The target is a eukaryotic persulfide dioxygenase: MGSKPSKTEEKKPKEEPAKTQAPKEEPKKATPPPTTATSQPSLSEVKIPFQQLPSKSKVLMRQLYEEESWTYTFLLADEDSKEAVIIDPVKETFERDCAIIDDLGLKLLYALNTHVHADHITSAASLREKYGCKTAVGALGGAKPDLPLEHGMKIEFGKHHLECRYTPGHTDGCMTFVLDDQSMAFTGDALLIRGCGRTDFQAGSSEKLYDSIHQQIFTLPDNCILYPGHDYKGRDCTVVWEEKKFNPRLTKDKAGFVELMANLGLPHPKKIKESVPANLELS

The starting design is a 90-residue, four-helix minibinder: SSMSEELKELIKSLNPEEQKKLVEFYIKQLEKIVRKYVDDPEEIKENLAILEIFRKRFKRKSEKALKEGRSIEEIAFKYIILLYDFLGYV

The predicted pose of the binder on its target:
Amino acid sequence: MGSKPSKTEEKKPKEEPAKTQAPKEEPKKATPPPTTATSQPSLSEVKIPFQQLPSKSKVLMRQLYEEESWTYTFLLADEDSKEAVIIDPVKETFERDCAIIDDLGLKLLYALNTHVHADHITSAASLREKYGCKTAVGALGGAKPDLPLEHGMKIEFGKHHLECRYTPGHTDGCMTFVLDDQSMAFTGDALLIRGCGRTDFQAGSSEKLYDSIHQQIFTLPDNCILYPGHDYKGRDCTVVWEEKKFNPRLTKDKAGFVELMANLGLPHPKKIKESVPANLELS
Amino acid sequence: SSMSEELKELIKSLNPEEQKKLVEFYIKQLEKIVRKYVDDPEEIKENLAILEIFRKRFKRKSEKALKEGRSIEEIAFKYIILLYDFLGYV
């Protein structure tokens, strides 16, 4: 009951930190850290990178990468309590993740997934076995986690929480996690950097995805940093205002988006099965 | 049944040489989509280079599995799923 009331109690814009977020949008791919020049001779030469919004309490965040599936895992912790959550942990990097958790003395409370993944096996159950954390994923995705997630739920760690937003379209169970100060959001495969998740595989819907992104992600503060579930080009994050302006798919109107997604697809396995010799030769 | 189940059934119905051709077929389909929908020549070049990484990794893993007398069904499934996921960036 207490953590279930879904409502449009999204954060009010007035609680947005007043920070400008402008890492170089010049990166066609991940850039080196800004040439901060914290030791440089002149501050006028300092490029104004994209800034994370300030928090009243410190949140440690580690963005971790699995190279074969191009998947990001995120480890977040309250610096004071050491209470932590992990987002989208991957089986292949289980030992790496455990080493970081152990080295930092973290108390892992939750292993979260943004959706039921098709491309890799989650390590959530293995993390539960080792650390006693709860597994969690969107209730409508067909999995059986310890904590089925619903829109509006809050995942607490120390003095912080992640707000769960229901963002279906890539899958029926996709969730987006928003840090309590709305400085960061973890969009899984709903919104990607200059892209979006496919909608033709795991009970997807391009109509739902468009609405999810526009209603739940693009309504976050313009300077909220967005962390995707995947990236193939060495980029680590984007920001709400950039995707509202430059995302080649989501800057279309809904009808245009739905038409694009209907035409942007790979051949269905069923059709291949019916024509295997011809299709395999003609590719 | 789900598309995931249909893909598994398709792969299972094929011999290893056909399974390798199926992965190559999906790579080539995605190369065509990249050339059709991506305007920026530098982005085209980047996307095609990533697809070449997919191709080389799949070849390495599938050849190792076959040399060891193992099936490549799970490897083919994983790489086709990764290709579907890559579509999000085209």

The site is mostly loops. The binder's fourth helix runs past the target's Glu68, Ser69 and Asp119 toward Cys196, Arg198 and His230. Its third helix covers the target's Trp70 and Tyr232, while the first two meet Phe201 and the stretch around Pro267. Every residue numbered above 90 is the target's, and every change is in the binder. All structures and binding effects here are computed and would need confirming by experiment.

The first step changes tyrosine 84 to glutamate, aspartate 85 to leucine and tyrosine 89 to tryptophan. Predicted binding is improved, and this becomes the current lead. Asp85 paired with Arg198 but sat close to the acidic Asp119 and Asp189. Now Glu84 takes over the salt bridge, Leu85 rests against the target's Trp70 and His230, and Trp89 hydrogen-bonds to the backbone of Ile193 instead of His230. Relief of charge repulsion plausibly helps, though no change is isolated.

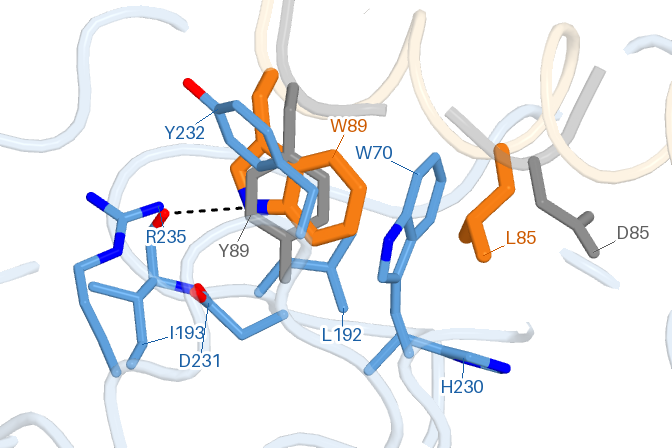
Tyrosine 89 to tryptophan and aspartate 85 to leucine (old gray, new orange), with target Trp70, Ile193 and His230 in blue. The close-ups each come from a single predicted structure, whose polar contacts are dashed; the text goes by what most predictions agree on, which may be fewer bonds.

With glutamate 9 to tryptophan, isoleucine 33 to valine and leucine 87 to tyrosine, predicted binding is much weaker. Tyr87 adds hydrogen bonds to the Leu264 and Gly265 backbone but gives up leucine's contact with Leu266, so the ring may fit this loop poorly.

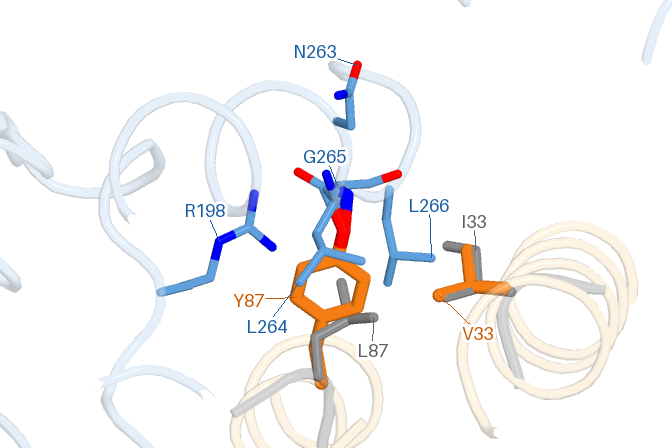
Leucine 87 to tyrosine and isoleucine 33 to valine, near target Leu264 and Leu266.

Changing leucine 14 to valine, glutamate 46 to valine and leucine 83 to phenylalanine leaves predicted binding essentially unchanged, and the current lead stays. Glu46's salt bridge to Lys233 disappears, but the binder's Glu43 picks it up, perhaps compensating.

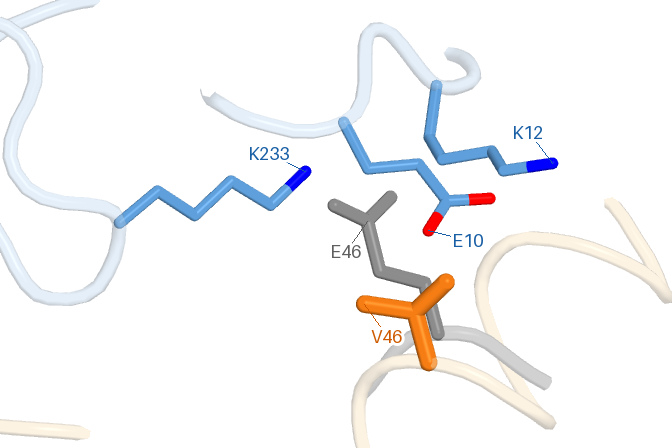
Glutamate 46 to valine, beside target Lys233.

Next come glutamate 6 to aspartate, isoleucine 50 to arginine and lysine 78 to tyrosine. The prediction is about level, so none is kept. Asp6 pairs with Lys270 and Arg50 bonds to the Tyr232 backbone, gains possibly offset by losing Lys78's salt bridges to the target's Glu68 and Glu92.

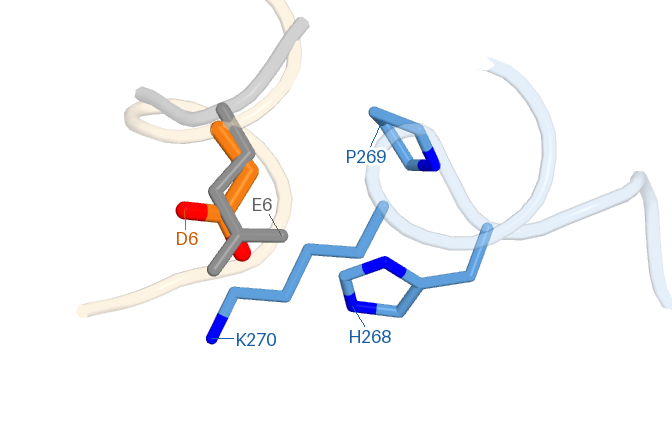
Glutamate 6 to aspartate, with target His268, Pro269 and Lys270.

Leucine 14 to alanine, tyrosine 37 to asparagine and leucine 85 to isoleucine make little difference in silico and are set aside. Ile85 still touches His230 while exchanging the target's Trp70 for Asp119, suggesting that either aliphatic shape fits.

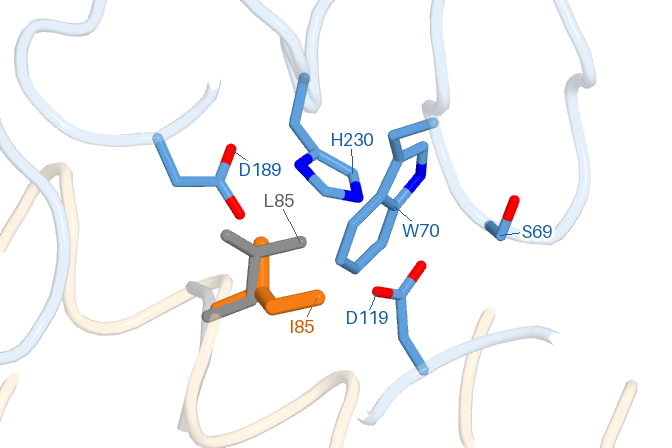
Leucine 85 to isoleucine, among target Trp70, Asp119 and His230.

After leucine 30 to serine, isoleucine 50 to valine and leucine 85 to lysine, the modelled interface deteriorates. Lys85 pairs with Asp119 and bonds to His230, but the bridge from the binder's Glu84 to Arg198 is lost. A positive charge so near Arg198 may cost more than it returns.

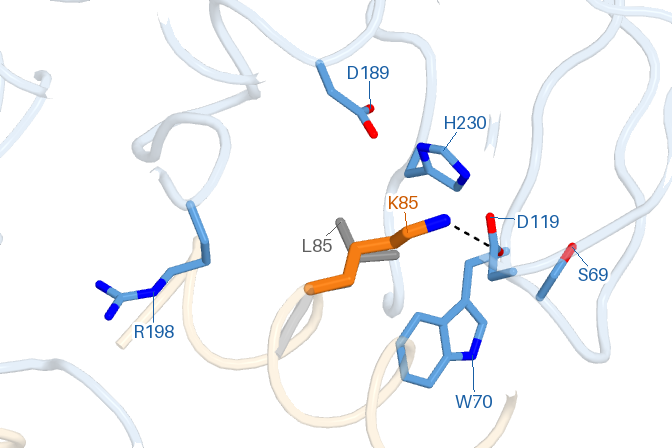
Leucine 85 to lysine, with target Asp119, Arg198 and His230.

The next step combines serine 2 to asparagine, leucine 82 to glutamine and glycine 88 to serine. It comes out ahead in the prediction and becomes the current lead. Ser88 keeps glycine's backbone bonds to Cys196 and Arg249 and adds a side-chain bond to the Cys196 backbone. Where Leu82 leaned on the target's Ser69, Gln82 bonds to its Glu68 backbone and lies against its Trp70. Both may help by satisfying backbone groups in these loops.

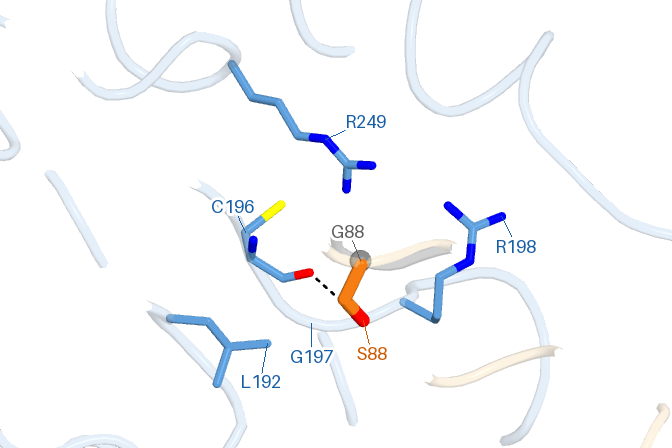
Glycine 88 to serine, near target Cys196 and Arg249.

Glutamate 18 to arginine, phenylalanine 77 to leucine and leucine 87 to histidine together underperform badly in silico. Arg18 gains a salt bridge to Glu281, but His87 loses leucine's packing against Arg198 and Gly265. Suspicion again falls on a ring at position 87.

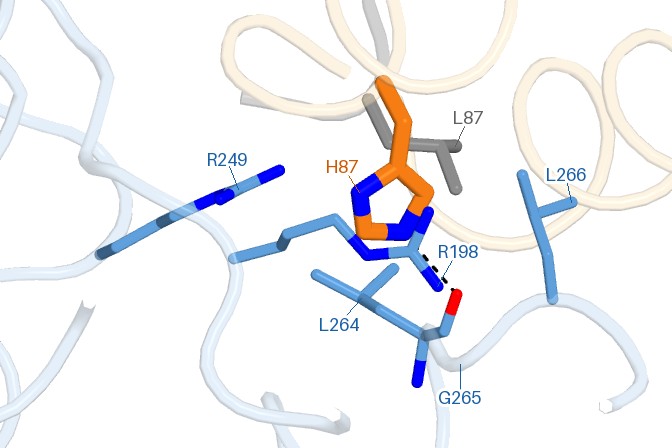
Leucine 87 to histidine, with target Arg198, Leu264 and Leu266.

With methionine 3 to glutamate, lysine 32 to glutamate and aspartate 39 to glutamate, predicted binding is reduced. Of these positions only 3 touches the target, and Glu3 loses Pro269. A charge probably suits this largely nonpolar patch less well.

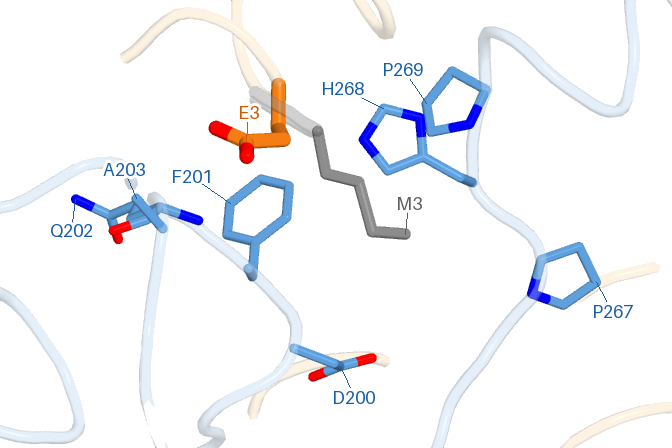
Methionine 3 to glutamate, near target Phe201, His268 and Pro269.

Glutamine 29 to lysine, alanine 49 to serine and leucine 83 to methionine roughly tie with the current lead in the prediction and are not retained. Lys29 lies on Pro267 as glutamine did, and the other two make little or no contact.

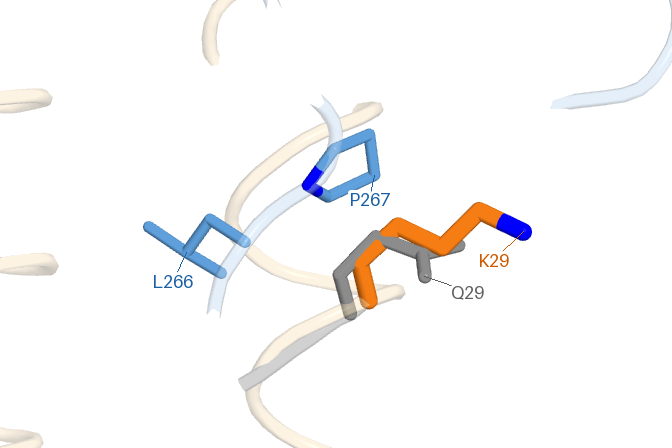
Glutamine 29 to lysine, beside target Leu266 and Pro267.

On changing lysine 21 to valine, glutamate 84 to arginine and leucine 87 to phenylalanine, the modelled interface deteriorates sharply. Arg84 pairs with Asp200 in place of Arg198, while Phe87 loses the packing from Leu264 through Leu266. That fits the other rings at 87, although the charge reversal may contribute.

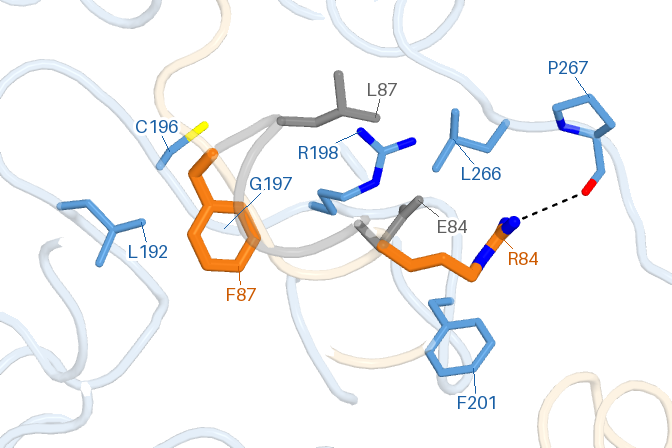
Glutamate 84 to arginine and leucine 87 to phenylalanine, with target Arg198, Phe201 and Leu266.

Methionine 3 to valine, glutamate 43 to leucine and glutamate 84 to histidine leave predicted binding about the same, so the current lead stands. Val3 retains methionine's packing partners. His84 gives up the Arg198 salt bridge and sits against Phe201 and Leu266, suggesting that the bridge is replaceable.

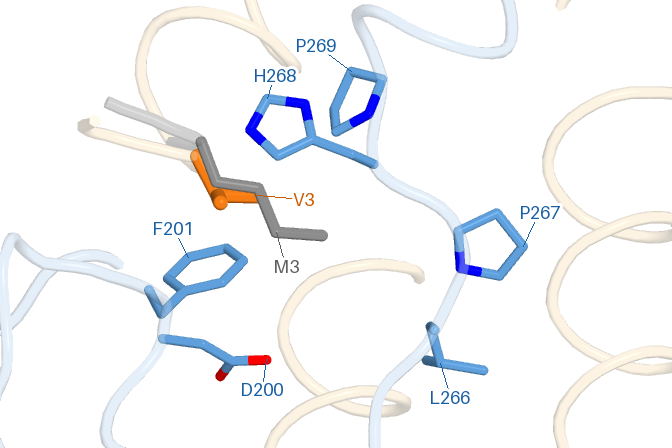
Methionine 3 to valine, near target Phe201, His268 and Pro269.

A step with methionine 3 to leucine, glutamate 31 to lysine and tryptophan 89 to phenylalanine comes out behind in the prediction. Leu3 keeps the same partners and Lys31 is off the interface. The likelier cause is Phe89, which loses both the indole's bond to Ile193 and its reach to the target's Trp70.

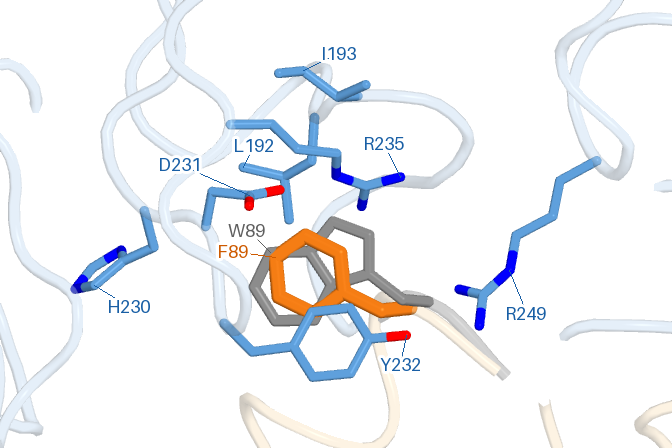
Tryptophan 89 to phenylalanine, among target Leu192, Ile193 and Tyr232.

For glutamate 43 to lysine, phenylalanine 86 to tryptophan and serine 88 to aspartate, predicted binding is weaker. Trp86 touches the same residues as phenylalanine, while Asp88 shifts the side-chain bond from the backbone of Cys196 to that of Arg198. Pressing a carboxylate against Leu192 may be costly.

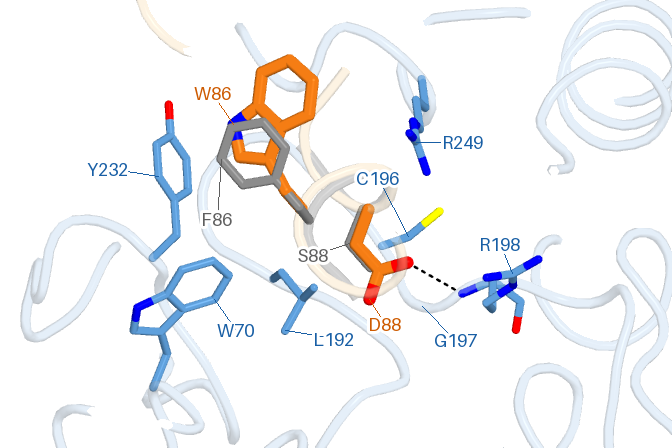
Serine 88 to aspartate and phenylalanine 86 to tryptophan, with target Trp70, Cys196 and Arg198.

Leucine 7 to methionine, phenylalanine 25 to methionine and glutamine 82 to asparagine come out far behind in the prediction. Met7 loses Phe201, and the shorter Asn82 no longer reaches the target's Trp70. Met25 still meets Pro267 and Ile272, though without a flat ring to lay against proline. Any of these could contribute.

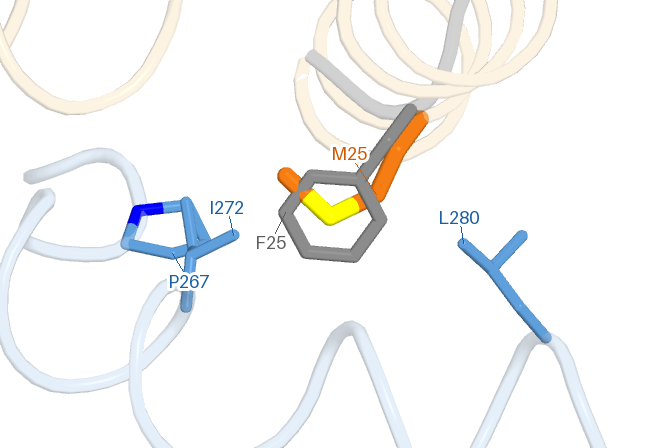
Phenylalanine 25 to methionine, beside target Pro267 and Ile272.

With lysine 21 to glutamate, tyrosine 79 to glutamate and leucine 83 to methionine, the design outperforms the current lead in silico and replaces it. These residues at most graze the target, before or after, so their contacts do not explain the gain. It may be indirect, since Tyr37 and Gln82 acquire bonds to the target's backbone at Asn263 and Ser69, respectively.

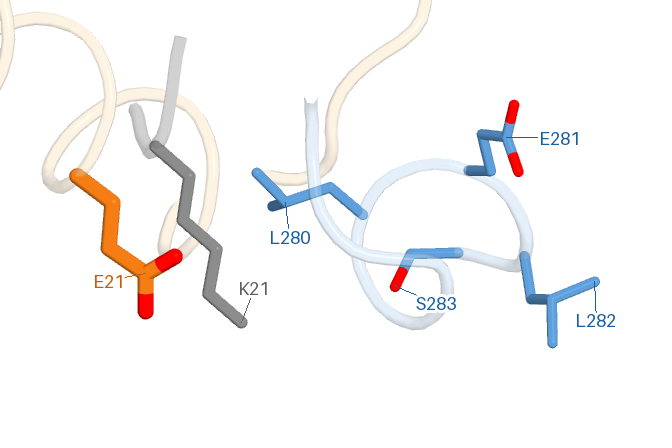
Lysine 21 to glutamate, near target Leu280 and Ser283.

That design is the best overall, carrying the changes from the first, seventh and sixteenth steps, and its predicted binding is much stronger than at the start: SNMSEELKELIKSLNPEEQKELVEFYIKQLEKIVRKYVDDPEEIKENLAILEIFRKRFKRKSEKALKEGRSIEEIAFKEIIQMELFLSWV

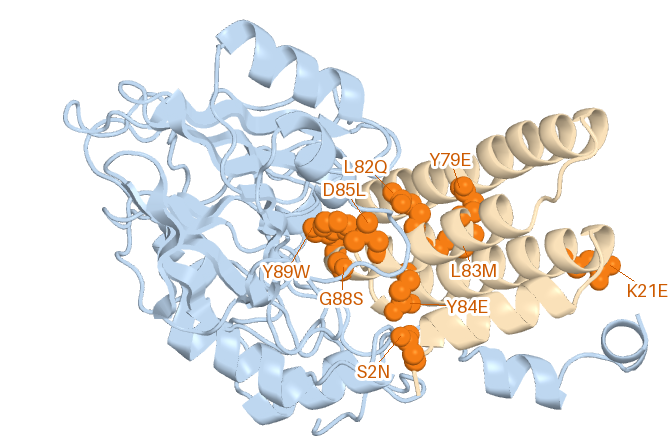
The final complex, with the target pale blue, the binder pale orange and side chains that differ from the start as orange spheres.

The predictions favor an interface built around the end of the binder's fourth helix. They prefer Trp89, a large ring that can bond to the Ile193 backbone, and neutral polar Ser88 and Gln82, which also engage the target's backbone. Position 85 suits leucine or isoleucine, position 87 suits leucine, and position 84 accepts glutamate or histidine. Nonpolar support comes from methionine or valine at 3, Leu7 and Phe25 against the target's Phe201, Pro267 and Pro269, and from Phe86 against its Trp70 and Tyr232.

They disfavor rings at 87 most consistently, and also charges at 3, 85 or 88 and smaller side chains at 82 or 89. Because the changes came in groups, each preference is an inference. Extra hydrogen bonds or salt bridges do not reliably improve predicted binding, especially when existing packing is given up to make them.